# Mutational analysis of a minibinder against a bacterial PIN domain-containing protein

The starting design was a helical minibinder of 70 residues that laid its second and third helices against a largely helical surface of the target, a bacterial PIN domain-containing protein. All complexes described here were modelled, and the binding outcomes were predicted from those models rather than measured.

Target sequence: MTDFKRVFVDTSPIIYYLENSALYRDKIKHFFEMCLDNNIEIVTSTITVEEYLVFPYASGRMEFADNFKRFIAYMNIQVIEIDCEIAEQAAKIRGKFKHFKAMDSLQIAAAKVSKCDMFFTNDKQLKQEKELPCMTMDDL

Starting binder sequence: SREEERAKAKKELEEIQKLLEEAKKKDPDSPELKELMLAFDYAKQQFKENPLYSVRSFRRLKRRFQKFLQ

Co-folded model of the target and the binder:
Amino acid sequence: MTDFKRVFVDTSPIIYYLENSALYRDKIKHFFEMCLDNNIEIVTSTITVEEYLVFPYASGRMEFADNFKRFIAYMNIQVIEIDCEIAEQAAKIRGKFKHFKAMDSLQIAAAKVSKCDMFFTNDKQLKQEKELPCMTMDDL
Amino acid sequence: SREEERAKAKKELEEIQKLLEEAKKKDPDSPELKELMLAFDYAKQQFKENPLYSVRSFRRLKRRFQKFLQ
Repeated sequence: MTDFKRVFVDTSPIIYYLENSALYRDKIKHFFEMCLDNNIEIVTSTITVEEYLVFPYASGRMEFADNFKRFIAYMNIQVIEIDCEIAEQAAKIRGKFKHFKAMDSLQIAAAKVSKCDMFFTNDKQLKQEKELPCMTMDDL
Repeated sequence: SREEERAKAKKELEEIQKLLEEAKKKDPDSPELKELMLAFDYAKQQFKENPLYSVRSFRRLKRRFQKFLQ
């Protein structure tokens, strides 16, 4: 279970947890708690911040934005900024996997540049990037 | 018992509150302290909303405050 030391978490697992998905909430909660209990670093990027916060700002439901910020702090999640090194790595990934969306390539690049050894997403197509092990919620 | 675990969790919460007051004296404008305060807000919310909220979760947070104060 703990063969990785540093996991990058994509936007969708965070959405499923915070918005109380009946199917996945408890599994994702246990995953985050396992990470904290085993000193596994949890990482995401500023892309996750943007993607999550769109709805709160569009709807005026700022309690969701406040809760997201508290959750990030509570789980001690490191938020990586997207810089030129990450952008160039993303371009290489998207050039290799032309069907990857730009945001997915940037998330994977952020994970690789920040030295994550696991990528956690709900998009099974991202498992095609073999250099970074990828798990989905079905793997929990 | 569940009552005993709730009492232990409440005691840990009170200890974290004391560490927070000490941390505010040490470095009130610290970005790290701001993150710890947000984490504590989330933990208090979880404790209030979840009767089974674990003492372990508060103890993890307490260690983060203790590290900040070192």

On the binder's second helix, Tyr42 lay against target Arg70, Phe71 and Tyr74. Around it, Leu38, Ala39, Asp41 and Ala43 together covered target Arg70, Ala73 and Tyr74, while Gln45 hydrogen-bonded to target Asn67. Tyr53, in the following loop, hydrogen-bonded to target Tyr74. On the third helix, Arg56 and Arg60 formed salt bridges with target Asp37, and Arg64 hydrogen-bonded to the target backbone at Ala73 and Tyr74. Each mutant was made from the best binder so far, termed the template.

1. Mutating aspartate 41 to valine, tyrosine 42 to phenylalanine and arginine 60 to lysine made the design a far poorer predicted binder than the template. No reliable pose emerged, so the new contacts were unknown. Asp41 and Tyr42 had both rested on target Arg70, and Arg60 had paired with target Asp37. Valine removed a negative charge beside Arg70 and suits helices rather poorly, but the loss could not be assigned to any one mutation.

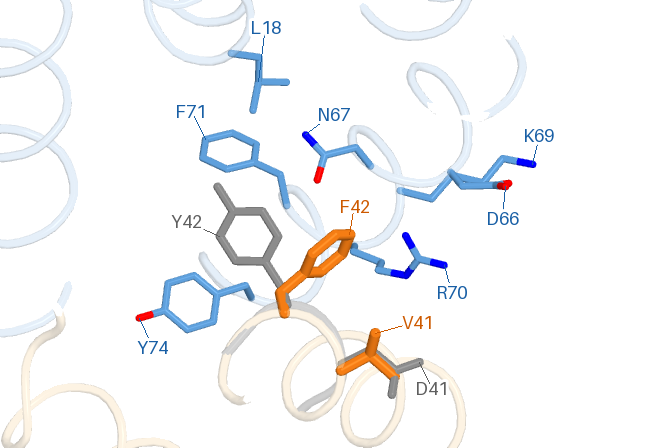
Tyrosine 42 to phenylalanine and aspartate 41 to valine, overlaid on the template pose near target Arg70, Phe71 and Tyr74, with old side chains gray, new ones orange and target residues blue. These views use one predicted model apiece and draw its polar contacts as dashes; only those that persist from model to model count as bonds in the text.

2. Glutamine 45 to threonine with arginine 64 to tyrosine was predicted to be a severe impairment. The model could not place this mutant with confidence. Threonine may have been too short to reach target Asn67 as glutamine had, and tyrosine was unlikely to reproduce the hydrogen bonding of arginine to the backbone of target Ala73 and Tyr74.

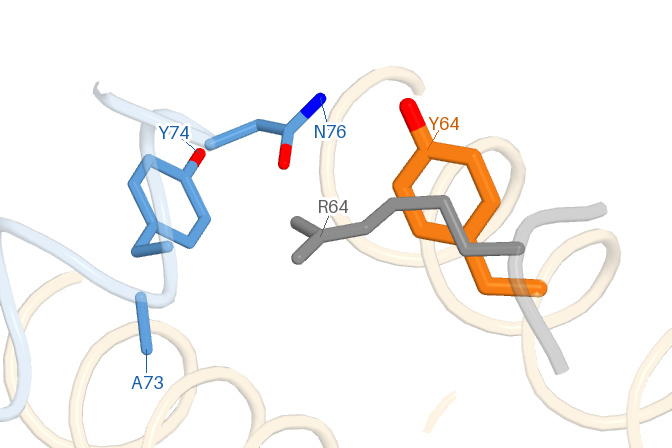
Arginine 64 to tyrosine beside target Ala73, Tyr74 and Asn76.

3. After mutation of glutamate 35 to threonine and tyrosine 53 to tryptophan, predicted binding remained comparable. Thr35 settled against target Ala73, which glutamate had only grazed, while Trp53 leaned on target Tyr74 in place of the earlier hydrogen bond. The changes may have been minor or may have offset each other, and neither was carried forward.

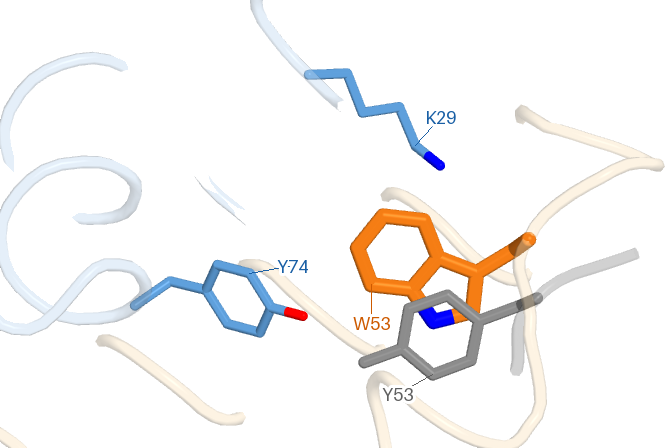
Tyrosine 53 to tryptophan with target Lys29 and Tyr74.

4. Relative to the template, serine 57 to tryptophan and arginine 60 to methionine gave a poorer predicted binder. Ser57 had scarcely reached target Tyr74, whereas tryptophan spread across target Phe32, Glu33, Leu36, Tyr74 and Met75. Met60 kept the contact with target Leu36 but gave up the salt bridge to Asp37. Binder Phe58 also came against target Tyr74, and binder Tyr53 lost its hydrogen bond there. The added nonpolar contact apparently did not repay the lost polar interactions.

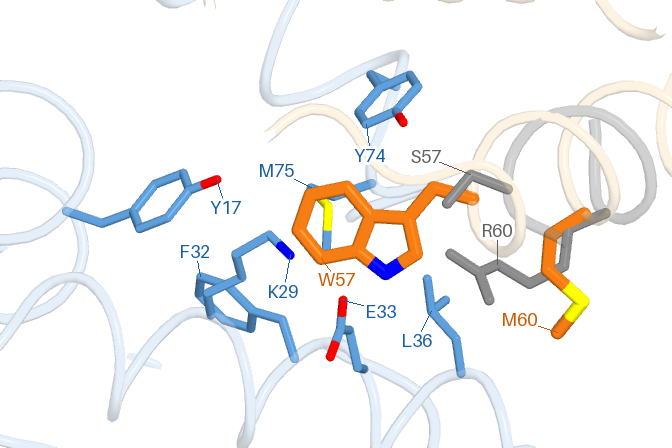
Serine 57 to tryptophan and arginine 60 to methionine among target Phe32, Glu33, Leu36, Tyr74 and Met75.

5. Leucine 38 to tyrosine with aspartate 41 to glutamate amounted to a large computed impairment. Both original residues had lain against target Arg70, with Leu38 also touching Ala73, and the mutant had no dependable pose. Since glutamate preserved the charge, the greater size of one or both replacements was a plausible cause.

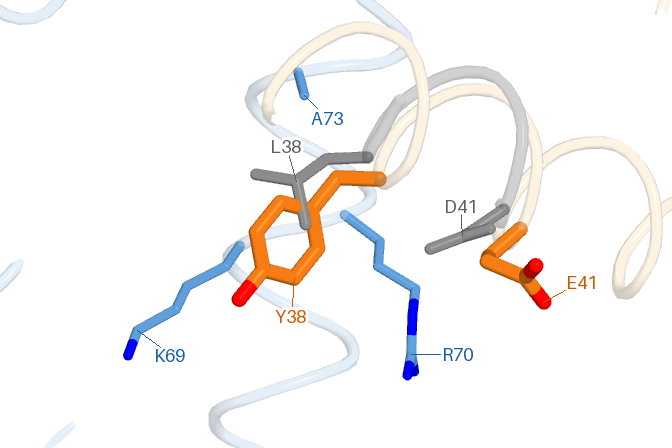
Leucine 38 to tyrosine and aspartate 41 to glutamate near target Lys69, Arg70 and Ala73.

6. Following alanine 39 to arginine and tyrosine 53 to phenylalanine, modelled binding deteriorated sharply. The binder's position became uncertain. Ala39 had fitted its methyl group against target Ala73 and Tyr74, where a long, charged side chain probably lacked room. Phenylalanine also removed the hydroxyl of Tyr53, which had been hydrogen-bonded to target Tyr74, and the effects were not separated.

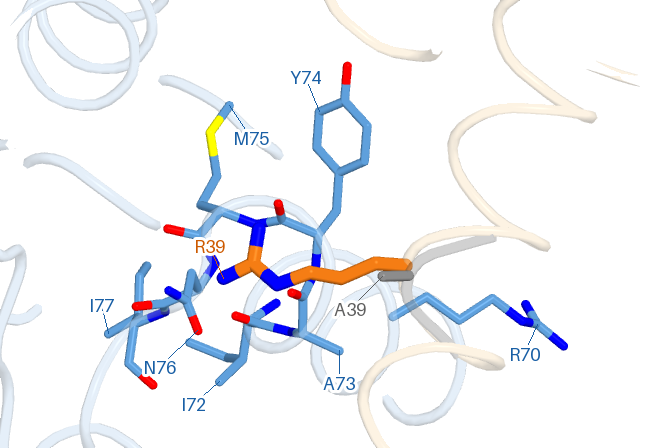
Alanine 39 to arginine, overlaid on the template pose near target Ala73, Tyr74 and Asn76.

7. Changing tyrosine 42 to leucine and glutamine 45 to glutamate produced a much weaker predicted binder. No convincing complex was obtained. Leucine lacked the broad ring that had met target Arg70, Phe71 and Tyr74, and a glutamate side chain could accept but not donate a hydrogen bond at target Asn67. Either difference might have mattered.

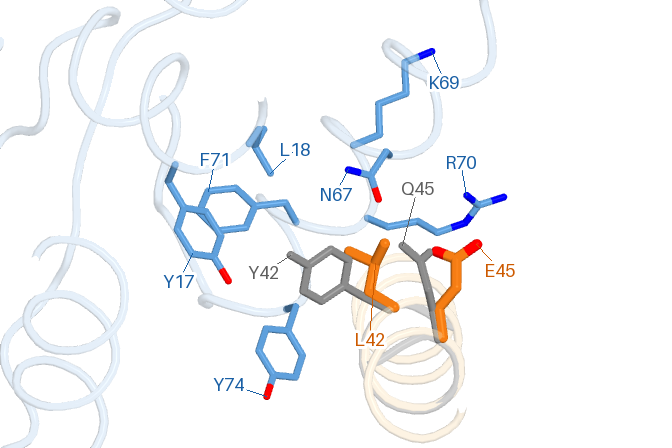
Tyrosine 42 to leucine and glutamine 45 to glutamate, superimposed on the template pose by target Asn67, Arg70, Phe71 and Tyr74.

8. For serine 57 to leucine, arginine 60 to phenylalanine and arginine 64 to phenylalanine, the prediction was a major impairment. This mutant was not docked reliably. Its nonpolar side chains could supply neither the salt bridge to target Asp37 nor the hydrogen bonding to the target backbone, which suggested that this face of the third helix depended on polar groups.

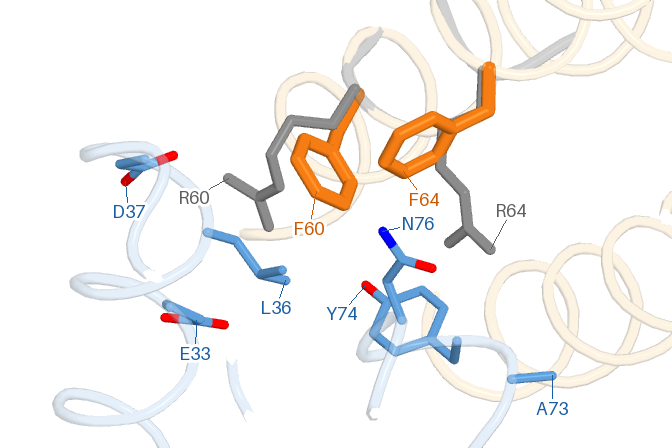
Arginines 60 and 64 to phenylalanine, overlaid on the template pose near target Leu36, Asp37, Tyr74 and Asn76.

9. With leucine 38 to tyrosine and arginine 60 to serine, expected binding fell steeply. The models gave no trustworthy arrangement. Serine was uncharged and probably too short to reach target Leu36 and Asp37, while tyrosine may have crowded target Arg70 and Ala73. Both positions had been altered in earlier unfavorable mutants, though never alone.

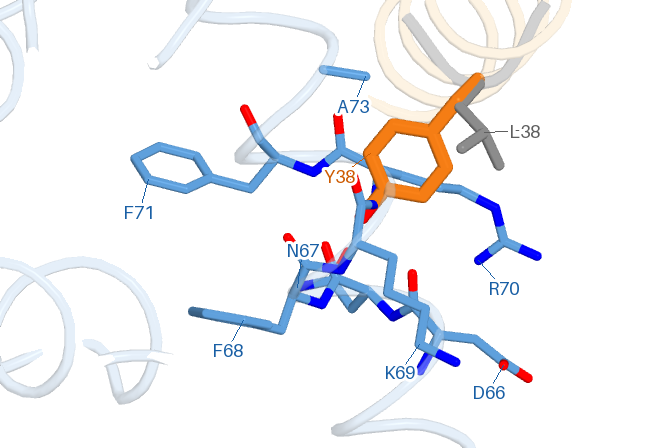
Leucine 38 to tyrosine, laid onto the template pose beside target Lys69, Arg70 and Ala73.

10. Compared with the template, glutamate 35 to lysine and tyrosine 42 to phenylalanine made a better predicted binder. Whereas Glu35 had only brushed target Ala73, lysine lay along Ala73 and Asn76 and hydrogen-bonded to the latter. Phe42 kept target Arg70, Phe71 and Tyr74 and additionally reached Tyr17 and Leu18, perhaps because a ring without a hydroxyl sat more easily in this largely nonpolar site. Binder Arg60 also gained a salt bridge with target Glu33. Both mutations were carried into the new template. Phe42 had been present in mutant 1, so that loss probably involved the accompanying mutations.

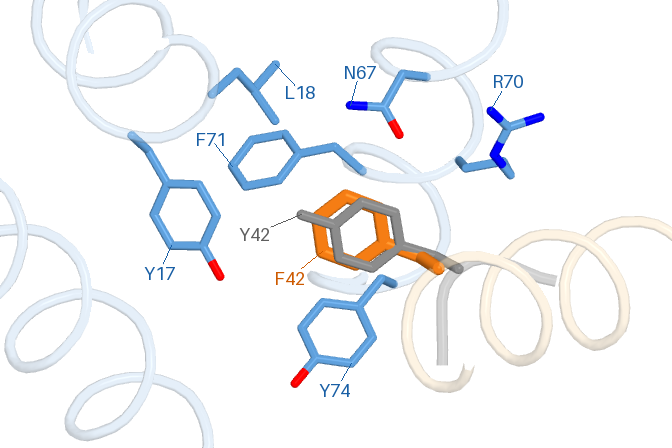
Tyrosine 42 to phenylalanine among target Tyr17, Leu18, Arg70, Phe71 and Tyr74.

11. Phenylalanine 42 to glutamine with arginine 56 to tyrosine was computed to be a severe setback. No pose was well supported. Glutamine offered a polar amide to the site lined by target Leu18, Phe71 and Tyr74, and tyrosine lacked the charge that had paired Arg56 with target Asp37, so both helices may have lost their hold.

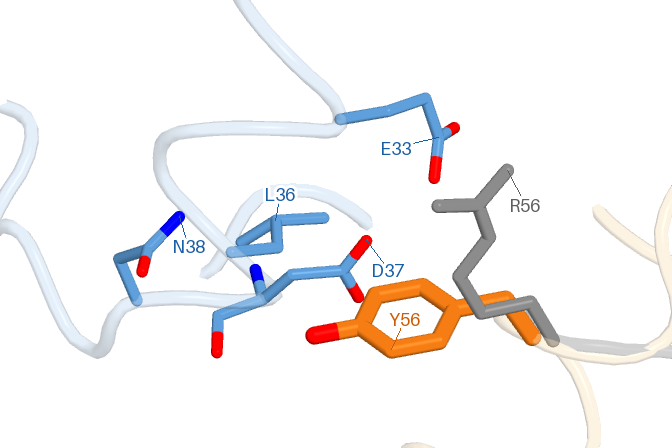
Arginine 56 to tyrosine, superimposed on the template pose near target Glu33, Leu36 and Asp37.

12. After lysine 35 to leucine and phenylalanine 42 to tyrosine, predicted binding deteriorated greatly. Leu35 lost target Asn76 and made only glancing contact with Ala73. Tyr42 still met target Arg70, Phe71 and Tyr74, but no longer Tyr17 or Leu18. This undid the contacts gained at these positions in mutant 10, supporting their value without showing which mattered more.

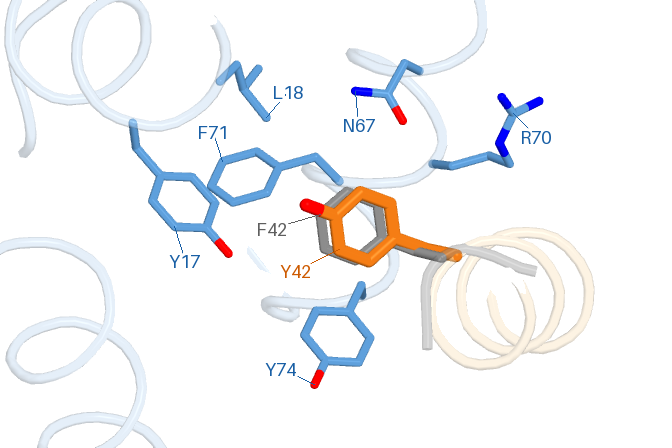
Phenylalanine 42 to tyrosine with target Tyr17, Leu18, Arg70, Phe71 and Tyr74.

13. Mutating glutamate 5 to aspartate, asparagine 50 to aspartate and tyrosine 53 to phenylalanine yielded a better predicted binder than the template. None of the replaced residues had held a persistent target contact in that template, not even Tyr53. Asp50 now formed salt bridges with target Arg25 and Lys29, Phe53 lightly touched Lys29, and the backbone of binder Leu52 hydrogen-bonded to the same lysine. Asp5, on the first helix, stayed out of the interface. Binder Leu38 lost target Ala73, and binder Arg60 lost its bridge to target Glu33. Charge pairing at the loop was the likeliest explanation for the gain, although it was not isolated. All three mutations entered the template.

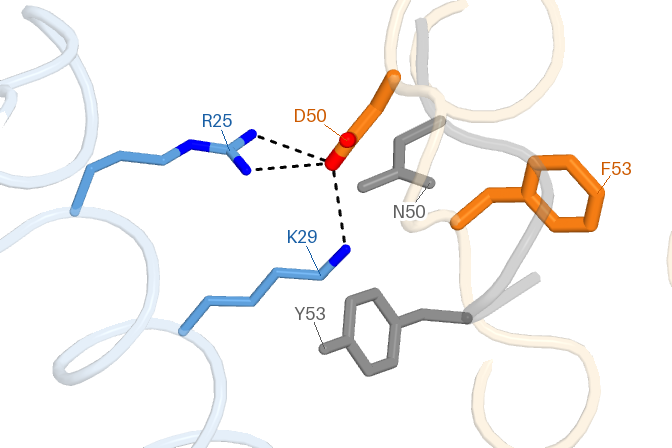
Asparagine 50 to aspartate and tyrosine 53 to phenylalanine near target Arg25 and Lys29.

14. Aspartate 41 to glutamate, proline 51 to glutamate and leucine 52 to lysine were together predicted to be roughly neutral. Glu41 rested on target Arg70 as aspartate had, and position 51 still made no lasting contact. Lys52 retained the backbone hydrogen bond to target Lys29 and added a salt bridge with Asp26, which leucine had simply touched. Such bridges often contribute little when exposed to water, which may have applied here. The template was left unchanged.

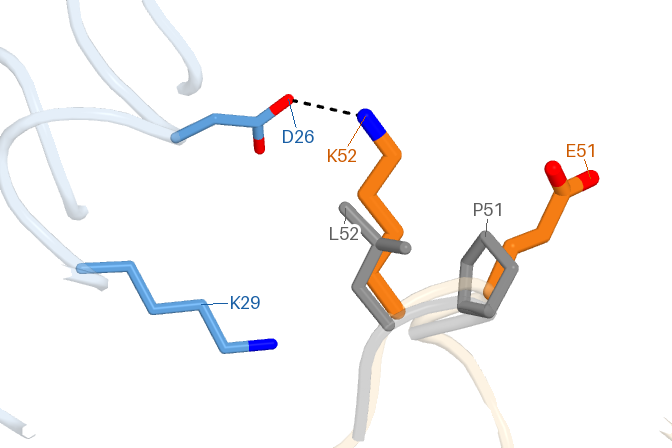
Leucine 52 to lysine and proline 51 to glutamate near target Asp26 and Lys29.

15. Upon mutation of leucine 38 to glutamate, alanine 39 to lysine and phenylalanine 42 to tyrosine, modelled binding became far weaker. The mutant could not be positioned with any certainty. Charged groups replaced the nonpolar side chains that had covered target Arg70, Ala73 and Tyr74, and the hydroxyl returned at position 42. Burying these groups was probably costly, and lysine may have been too large at position 39, as suspected for arginine.

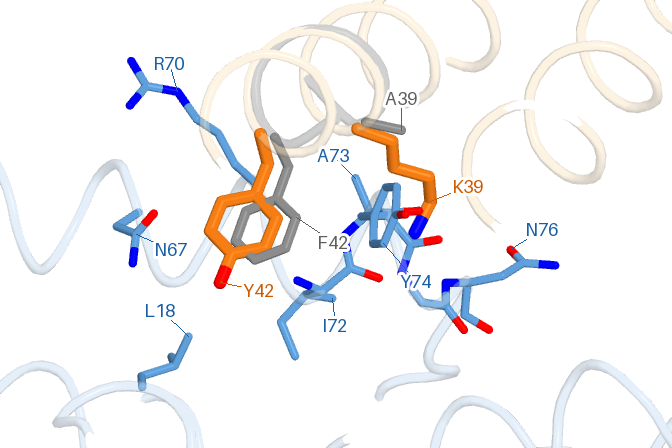
Phenylalanine 42 to tyrosine and alanine 39 to lysine, overlaid on the template pose near target Leu18, Arg70, Ala73 and Tyr74.

16. Phenylalanine 42 to leucine, glutamine 45 to serine and serine 57 to isoleucine left a far poorer predicted binder. No credible pose was found. Leucine removed the aromatic contact with target Phe71 and Tyr74, serine probably fell short of target Asn67, and isoleucine added bulk where Ser57 had only skimmed target Glu33 and Tyr74. Their individual effects remained unresolved.

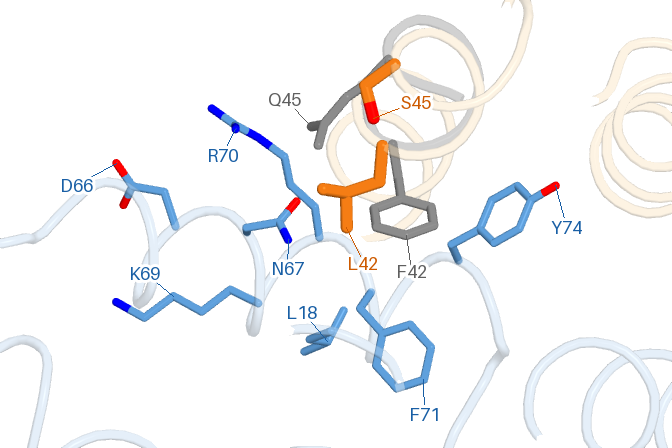
Phenylalanine 42 to leucine and glutamine 45 to serine, laid onto the template pose by target Asn67, Arg70, Phe71 and Tyr74.

The best design overall was mutant 13, which combined Lys35 and Phe42 with Asp5, Asp50 and Phe53. It was predicted to bind far better than the starting design, and its interface was modelled with confidence.

Final binder sequence: SREEDRAKAKKELEEIQKLLEEAKKKDPDSPELKKLMLAFDFAKQQFKEDPLFSVRSFRRLKRRFQKFLQ

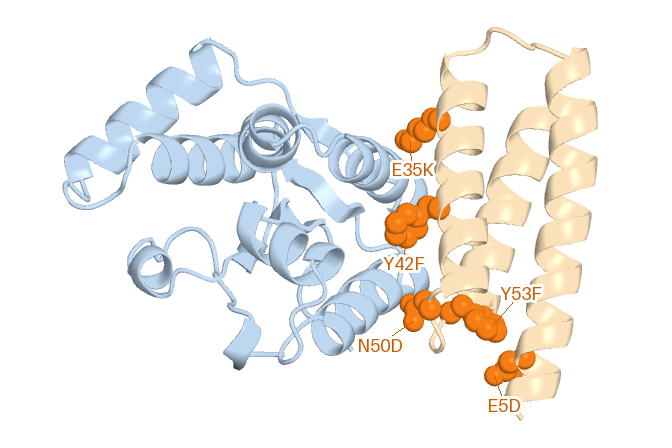
The whole final complex, with the target pale blue, the binder pale orange and side chains that differ from the start as orange spheres.

Because mutations were always made in groups, the preferences at individual positions were inferences. On the binder's second helix, the predictions favored phenylalanine at position 42 against target Arg70, Phe71 and Tyr74, surrounded by leucine at 38, small alanines at 39 and 43 (the latter never varied) and either acidic residue at 41. They also favored long polar side chains on either side, with Lys35 reaching target Asn76 and Gln45 reaching target Asn67. In the loop, the preferred design presented a negative charge at 50 to target Arg25 and Lys29. On the third helix, it kept arginines at 56 and 60 for target Asp37, and at 64 for the target backbone. The predictions disfavored combinations that placed bulky or charged residues at 38 or 39, removed the ring at 42, replaced glutamine at 45, or traded those arginines for additional hydrophobic surface.